# A nanobody against a bacterial DUF2267 protein

The target was a bacterial DUF2267 domain-containing protein, and its site was a helical surface with an adjoining loop. All structures and outcomes here were computed, and none was tested experimentally.

Target sequence: MSFMDLVQQVAANLEIDQGKAEKGIGAVLMALRMSLDPAGFAQVRLALPNCESLMGRALMSGARTGEMAALIGPTGLMAALAAAGYQKDDIPQLGRLVLEHLRPTIGTAQVEKFLQGAPALRG

Starting nanobody, numbered sequentially along its chain: EVQLVESGGGLVQPGRSLTLSCAASGFTFDSATMGWYRQAPGKQRELVAAIDVRGTEYADSVKGRFTISRDNAKNSIYLQMNSLRPEDTALYYCAAVLLGRVIRIYWGQGTQVTVSS

The predicted pose of the binder on its target:
Amino acid sequence: MSFMDLVQQVAANLEIDQGKAEKGIGAVLMALRMSLDPAGFAQVRLALPNCESLMGRALMSGARTGEMAALIGPTGLMAALAAAGYQKDDIPQLGRLVLEHLRPTIGTAQVEKFLQGAPALRG
Amino acid sequence: EVQLVESGGGLVQPGRSLTLSCAASGFTFDSATMGWYRQAPGKQRELVAAIDVRGTEYADSVKGRFTISRDNAKNSIYLQMNSLRPEDTALYYCAAVLLGRVIRIYWGQGTQVTVSS
């Protein structure tokens, strides 16, 4: 499944525009990047070749003070999603769509380890 | 060492145009997400435009008037600002997202744009 297919699936399932879907996916990817070791995140890059573009855009769109990099993590994830316009009730479904897309590549163990640190994404 | 150097700011009359430039060095330019922010006196810094390999994004307040562009050969981004208004008056910053070991936004020193009669 390509990068564009995931964006389209998120947009359709959450009934949001493509830009908002991209920012949500980017925020989840930023949290994954900070949570996974380098080998684990290399697998994410294989599954989503344009993942850096998604992360960069989400960070720039959510940067209110120029300190967004210091906010990456569970607390920063929630702030980035709120800045992108996500409501609390939408976040589990966003998490499910993104992590199920990645599960064939990074494996169940890494998905579950990530969810232990970011339980809001458990859908 | 990451460097972002803005230029092209100045004093202009309402309705006129300016082009801002940002020369970048110290990172892999062609895949980076870059953009322009602005900060008016007493206000928070806000995103004006962003660009990466897949496209552009604009703040609603500038859409249709401003155009961001990228020249990979010159390691530079540009902001074409048309139909300038007094509310566009601000210090304009070039920004780049670097996805190294730590995810960081790097900023230039800024270039002042003043739109006044």

At the start, binder Thr33 and Val97 lay against the target helix carrying Gly56 and Met60. CDR2 formed salt bridges with target Lys23 and Arg57, while CDR3 reached target Arg33. Each round was built on and compared with the best design so far, called the reference.

## The CDR2 and CDR3 loops

Round 1 changed glycine 55 to aspartate, glycine 100 to glutamate and arginine 101 to aspartate, and predicted affinity fell sharply. Both glycines had made backbone hydrogen bonds, to target Arg57 and Arg33 respectively. The variant could not be placed reliably, and no single mutation could be blamed.

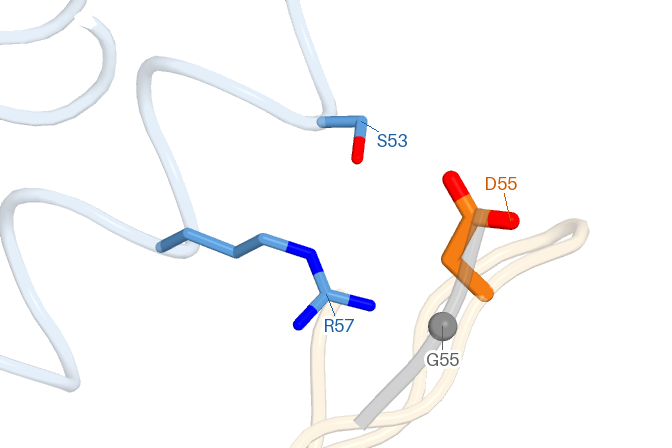
Glycine 55 to aspartate, with the old residue gray, the new one orange, and target Ser53 and Arg57 blue. Only one of the repeated predictions is pictured each time, with dashes for its possible hydrogen bonds; the text follows the consensus of the predictions, so the two can differ.

Round 2 combined glutamate 57 to aspartate, leucine 99 to phenylalanine and isoleucine 105 to methionine, and the computed verdict was stabilizing for binding. Leu99 had touched target Glu52 and Arg33, whereas Phe99 covered Glu52, Met55, Gly56 and Leu59. Binder Asp57 kept the salt bridge to target Lys23, lost that to Arg57 and hydrogen-bonded to Ser61. Position 105 shifted from target Leu59 to Gly66 and Met68. Broader nonpolar packing may have helped, and the mutations entered the reference together.

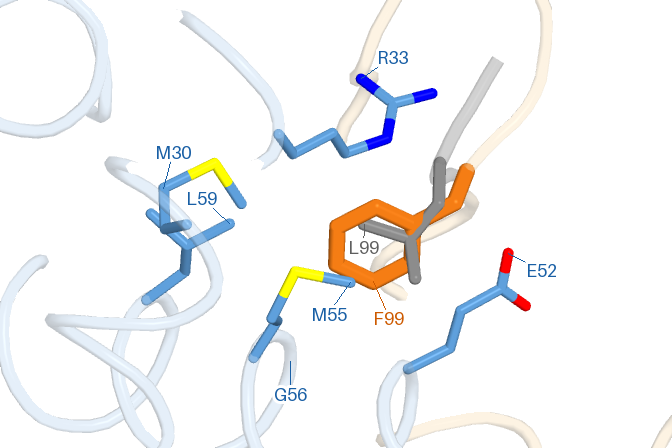
Leucine 99 to phenylalanine, with target Glu52, Met55, Gly56 and Leu59.

In round 3, incorporating isoleucine 103 to tryptophan was predicted to reduce affinity. The side chain left target Arg33 for Met30, Leu59, Glu67 and Leu71, but binder Thr33, Tyr37 and Arg45 lost hydrogen bonds to the target backbone. The bulky ring may have displaced the rest of the interface.

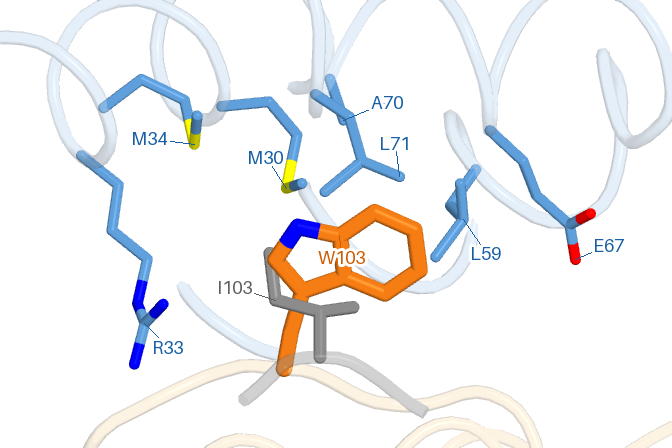
Isoleucine 103 to tryptophan, with target Met30, Arg33, Leu59, Glu67 and Leu71.

## Binder Thr33 and the charged edge of CDR2

With threonine 33 to valine in round 4, the binder's modelled hold was weaker. Valine still rested against target Gly56 and Met60, but the hydrogen bonds to the backbone of target Ser53 and Arg57 disappeared. Since the two side chains are similar in shape, the missing hydroxyl was the likely cause.

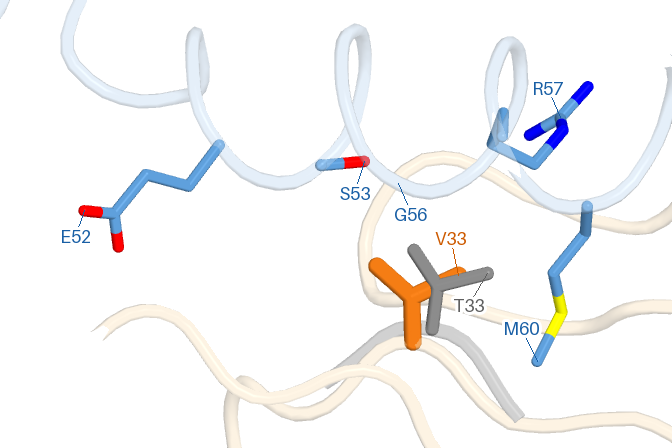
Threonine 33 to valine, with target Ser53, Gly56, Arg57 and Met60.

For arginine 54 to histidine in round 5, predicted affinity stayed about level. Histidine kept contact with target Phe3 and gave up the salt bridge to Glu22, suggesting that this bridge was dispensable. The reference retained arginine.

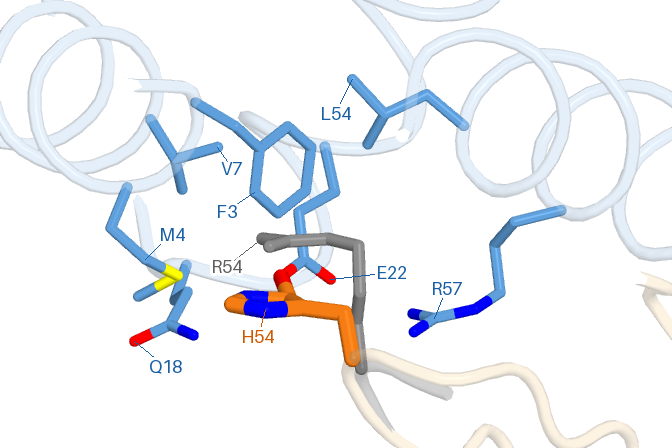
Arginine 54 to histidine, with target Phe3 and Glu22.

Round 6 changed aspartate 57 to glutamine, which was computed to be strongly destabilizing for binding. The salt bridge to target Lys23 and hydrogen bond to Ser61 gave way to glancing contact. A neutral amide probably could not replace an acid beside the target's positive Lys23 and Arg57.

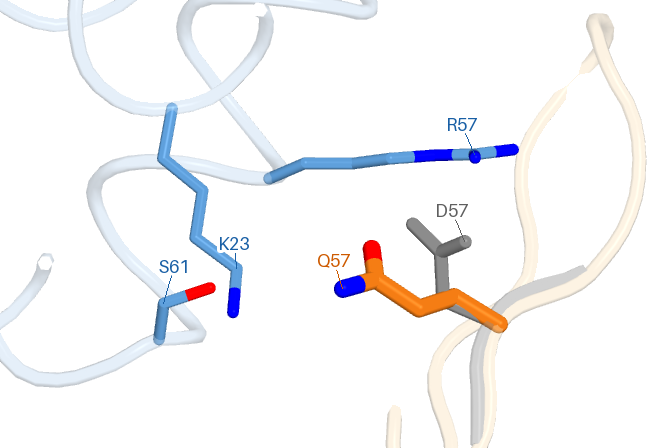
Aspartate 57 to glutamine, with target Lys23, Arg57 and Ser61 and the old binder laid onto the new pose.

In round 7, incorporating aspartate 57 to lysine, phenylalanine 99 to valine and glycine 100 to serine was predicted to reduce affinity greatly. No dependable binding mode emerged. Charge reversal beside target Lys23 and loss of the ring over target Met55 and Leu59 were both plausible causes.

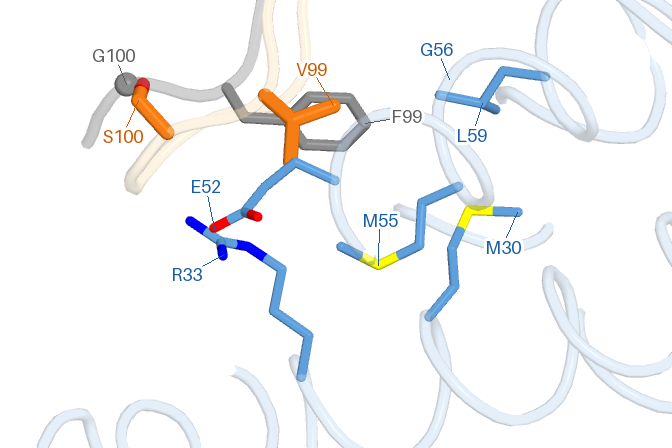
Phenylalanine 99 to valine and glycine 100 to serine, with target Arg33, Met55 and Leu59.

With threonine 33 to aspartate in round 8, the modelled hold was far weaker. The binder's placement became uncertain. Threonine can donate a hydrogen bond to the target backbone, whereas a carboxylate cannot, and burying its charge beside target Met60 was probably costly.

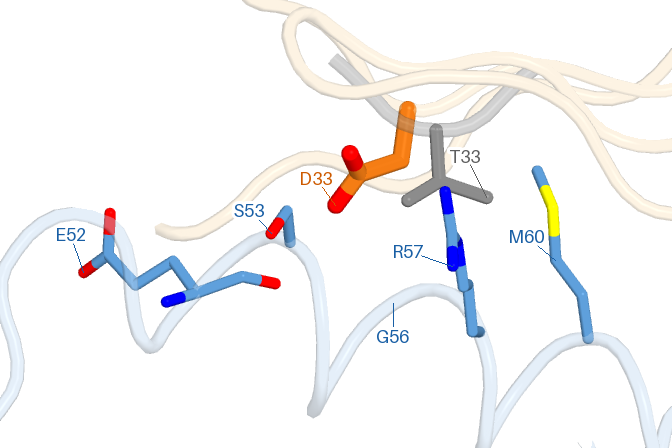
Threonine 33 to aspartate, with target Ser53, Arg57 and Met60.

For arginine 54 to aspartate in round 9, predicted affinity fell. Aspartate stayed against target Phe3 and exchanged the Glu22 salt bridge for a hydrogen bond to Ser53. Histidine had lost that bridge harmlessly, so the cost more likely came from an acid near Glu22 or from hydrogen bonds lost at binder Thr33 and Leu47.

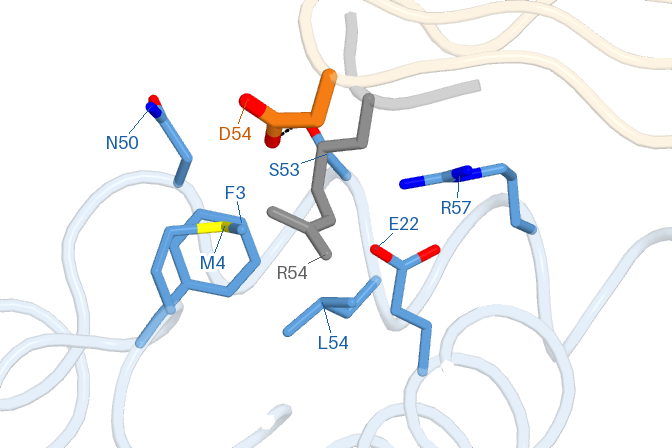
Arginine 54 to aspartate, with target Phe3, Glu22 and Ser53.

Round 10 combined arginine 54 to isoleucine, phenylalanine 99 to histidine and isoleucine 103 to leucine, and the computed verdict was destabilizing for binding. Ile54 lost the bridge to target Glu22, His99 kept only target Glu52, and Leu103 reached target Met30, Met55 and Leu59. Binder Thr33 and Tyr37 also lost hydrogen bonds, and the new packing apparently did not compensate.

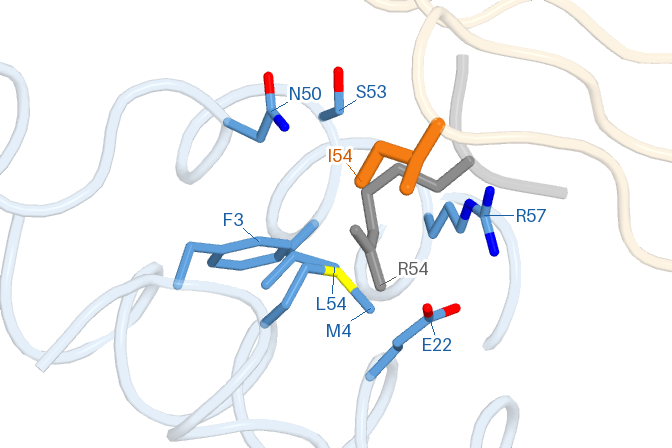
Arginine 54 to isoleucine, with target Phe3, Glu22, Asn50, Ser53 and Leu54.

## The CDR3 flank and CDR1

In round 11, incorporating isoleucine 103 to proline was predicted to boost affinity greatly. Proline left target Arg33 for Met30, Leu59 and Ile72, while binder Val97 gained target Gly56 and Met68. Tryptophan and leucine had also reached Met30 and Leu59, but in variants that lost hydrogen bonds elsewhere. The compact proline may have fitted without that disturbance, and perhaps stiffened the loop. This variant became the reference.

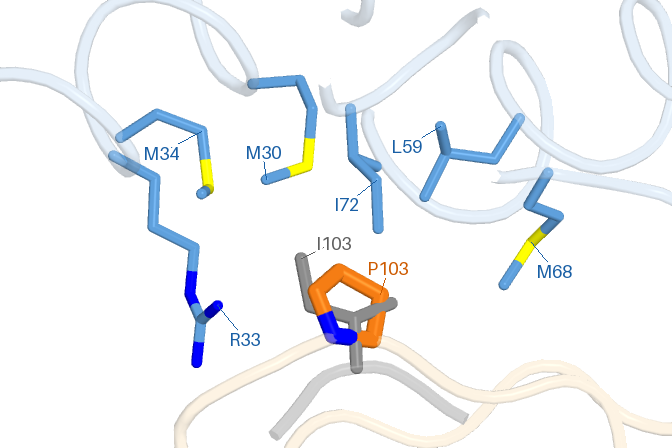
Isoleucine 103 to proline, with target Met30, Leu59 and Ile72.

With threonine 33 to glutamate, methionine 34 to phenylalanine and alanine 96 to phenylalanine in round 12, the modelled hold was far weaker. No trustworthy complex resulted. Met34 and Ala96 had only grazed target Met60, so rings there may have crowded the nanobody itself, while glutamate removed the Thr33 hydroxyl.

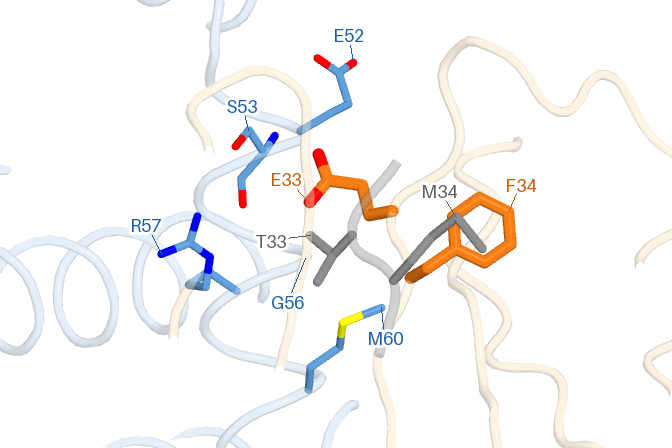
Threonine 33 to glutamate and methionine 34 to phenylalanine, with target Ser53, Arg57 and Met60.

For aspartate 30 to arginine in round 13, predicted affinity stayed about level. Neither residue made lasting contact with the target, which probably explained why charge reversal was tolerated. The mutation was not kept.

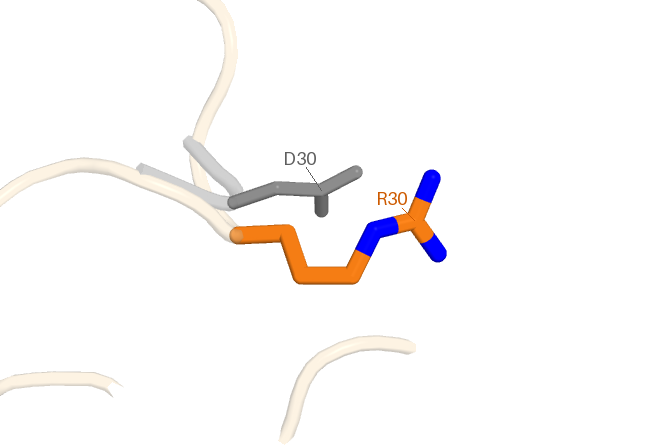
Aspartate 30 to arginine, with no target residue close enough to draw.

Round 14 combined threonine 33 to tryptophan, aspartate 52 to tryptophan and arginine 101 to glycine, and was computed to be strongly destabilizing for binding. The variant had no reliable placement. Thr33 and Asp52 had sat against target Ser53 and Arg57, probably leaving little room for large rings, while Arg101 had only brushed target Arg33.

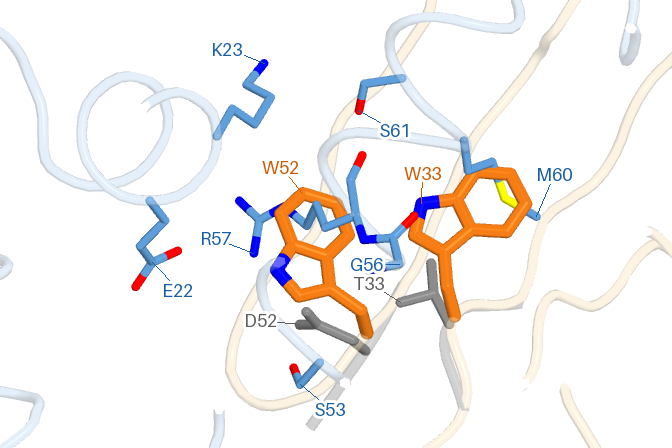
Threonine 33 and aspartate 52 to tryptophan, laid onto the earlier design's pose, with target Ser53, Arg57 and Met60.

In round 15, incorporating serine 31 to threonine was predicted to leave affinity essentially unaltered. Serine had skimmed target Glu52 and Ser53, and threonine skimmed only Ser53, so the added methyl seemed to find nothing to grip. Serine stayed in the reference.

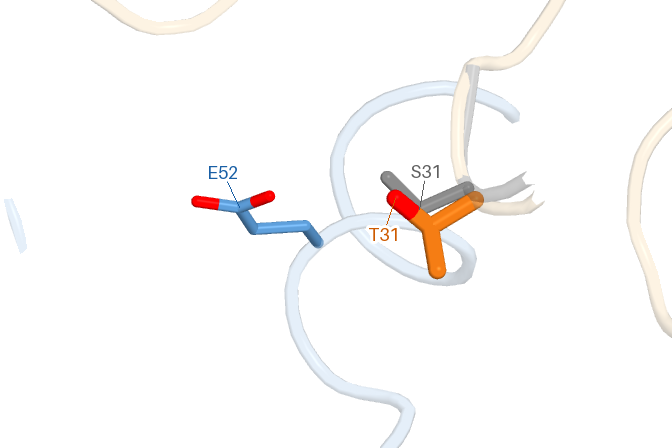
Serine 31 to threonine, with target Glu52.

## Along the target helix from Glu52 to Met60

With phenylalanine 99 to serine in round 16, the modelled hold was far weaker. The ring had covered target Arg33, Glu52, Met55, Gly56 and Leu59, of which serine kept only Glu52. Binder Thr33 and Tyr37 also lost hydrogen bonds. A glycine leaves a shallow hollow on a helix, and the ring probably filled the one at Gly56.

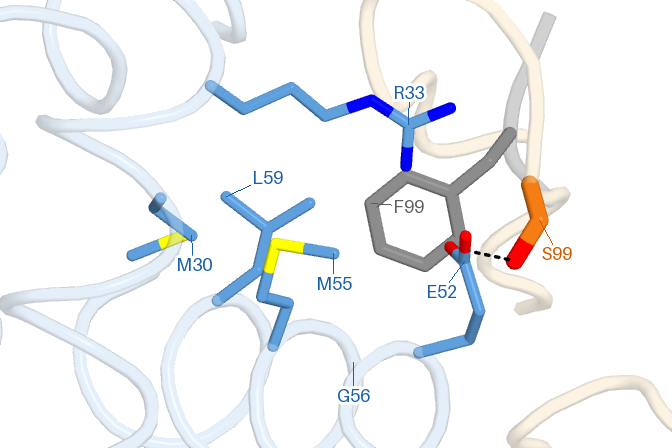
Phenylalanine 99 to serine, with target Arg33, Glu52, Met55, Gly56 and Leu59.

For alanine 95 to methionine in round 17, predicted affinity fell sharply. Methionine pressed against target Met60, which alanine had scarcely reached, but binder Thr33 lost its hydrogen bonds to the helix. The longer side chain may have wedged the surfaces apart.

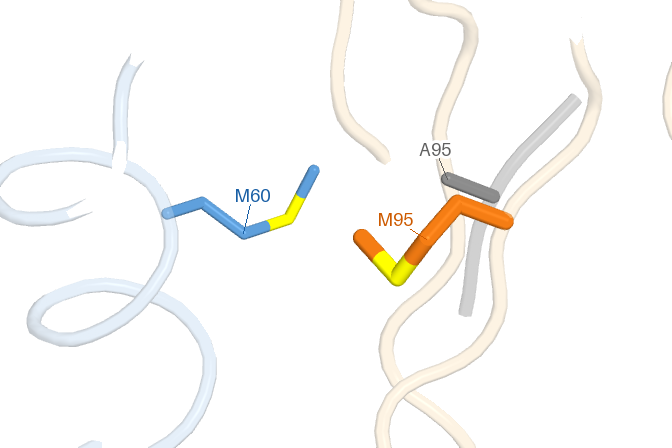
Alanine 95 to methionine, with target Met60.

Round 18 changed aspartate 52 to threonine, and the computed verdict was stabilizing for binding. Threonine stayed against target Arg57 but lost the salt bridge to it and the hydrogen bond to target Ser53, while binder Val53 gained packing against Ser53. These contacts did not readily explain the gain. The mutation was carried into the reference.

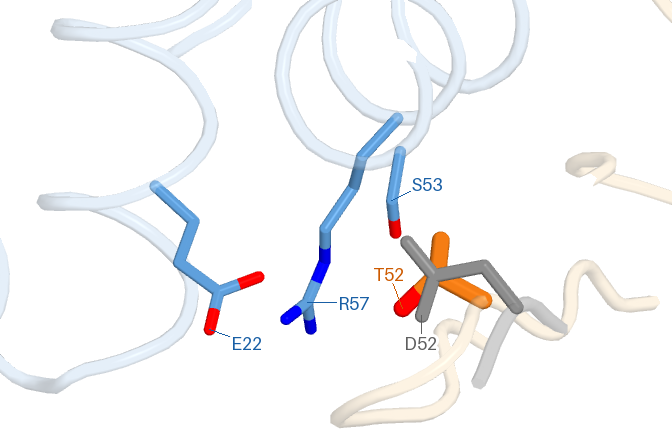
Aspartate 52 to threonine, with target Glu22, Ser53 and Arg57.

## The whole interface

The round 18 design was the best overall and was predicted to bind far better than the start. It carried Thr52, Asp57, Phe99, Pro103 and Met105.

Final sequence: EVQLVESGGGLVQPGRSLTLSCAASGFTFDSATMGWYRQAPGKQRELVAAITVRGTDYADSVKGRFTISRDNAKNSIYLQMNSLRPEDTALYYCAAVLFGRVPRMYWGQGTQVTVSS

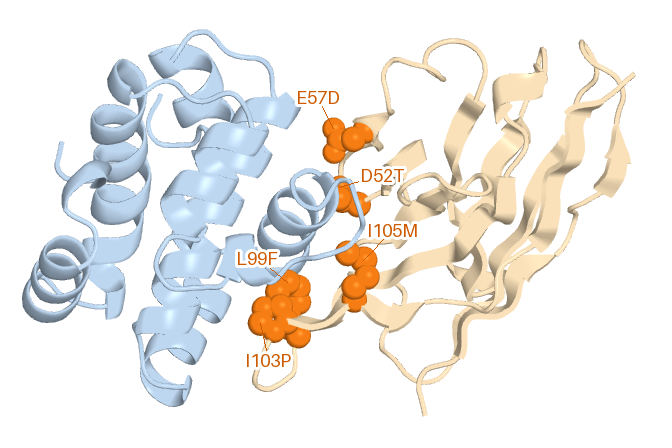
The final complex, with the target pale blue, the binder pale orange and side chains that differ from the start as orange spheres.

The predictions favored a close fit along the target helix, with framework Tyr37, Arg45 and Leu47 hydrogen-bonded to the backbone of the adjoining target loop. Binder position 33 called for threonine's small, hydroxyl-bearing side chain, and 57 for an acid facing target Lys23 and Arg57. Position 99 did best with phenylalanine over target Gly56, and 103 with proline against target Met30, Leu59 and Ile72. Threonine was preferred to aspartate at 52, while Met105 was never tested alone. Positions 30 and 31 tolerated the changes tried, and 54 accepted histidine.

The predictions disfavored acids at 33 and 54, loss of the charge at 57, a small polar residue at 99, and bulk at 95 or 103. Extra packing was generally a poor trade when it cost hydrogen bonds to the target backbone.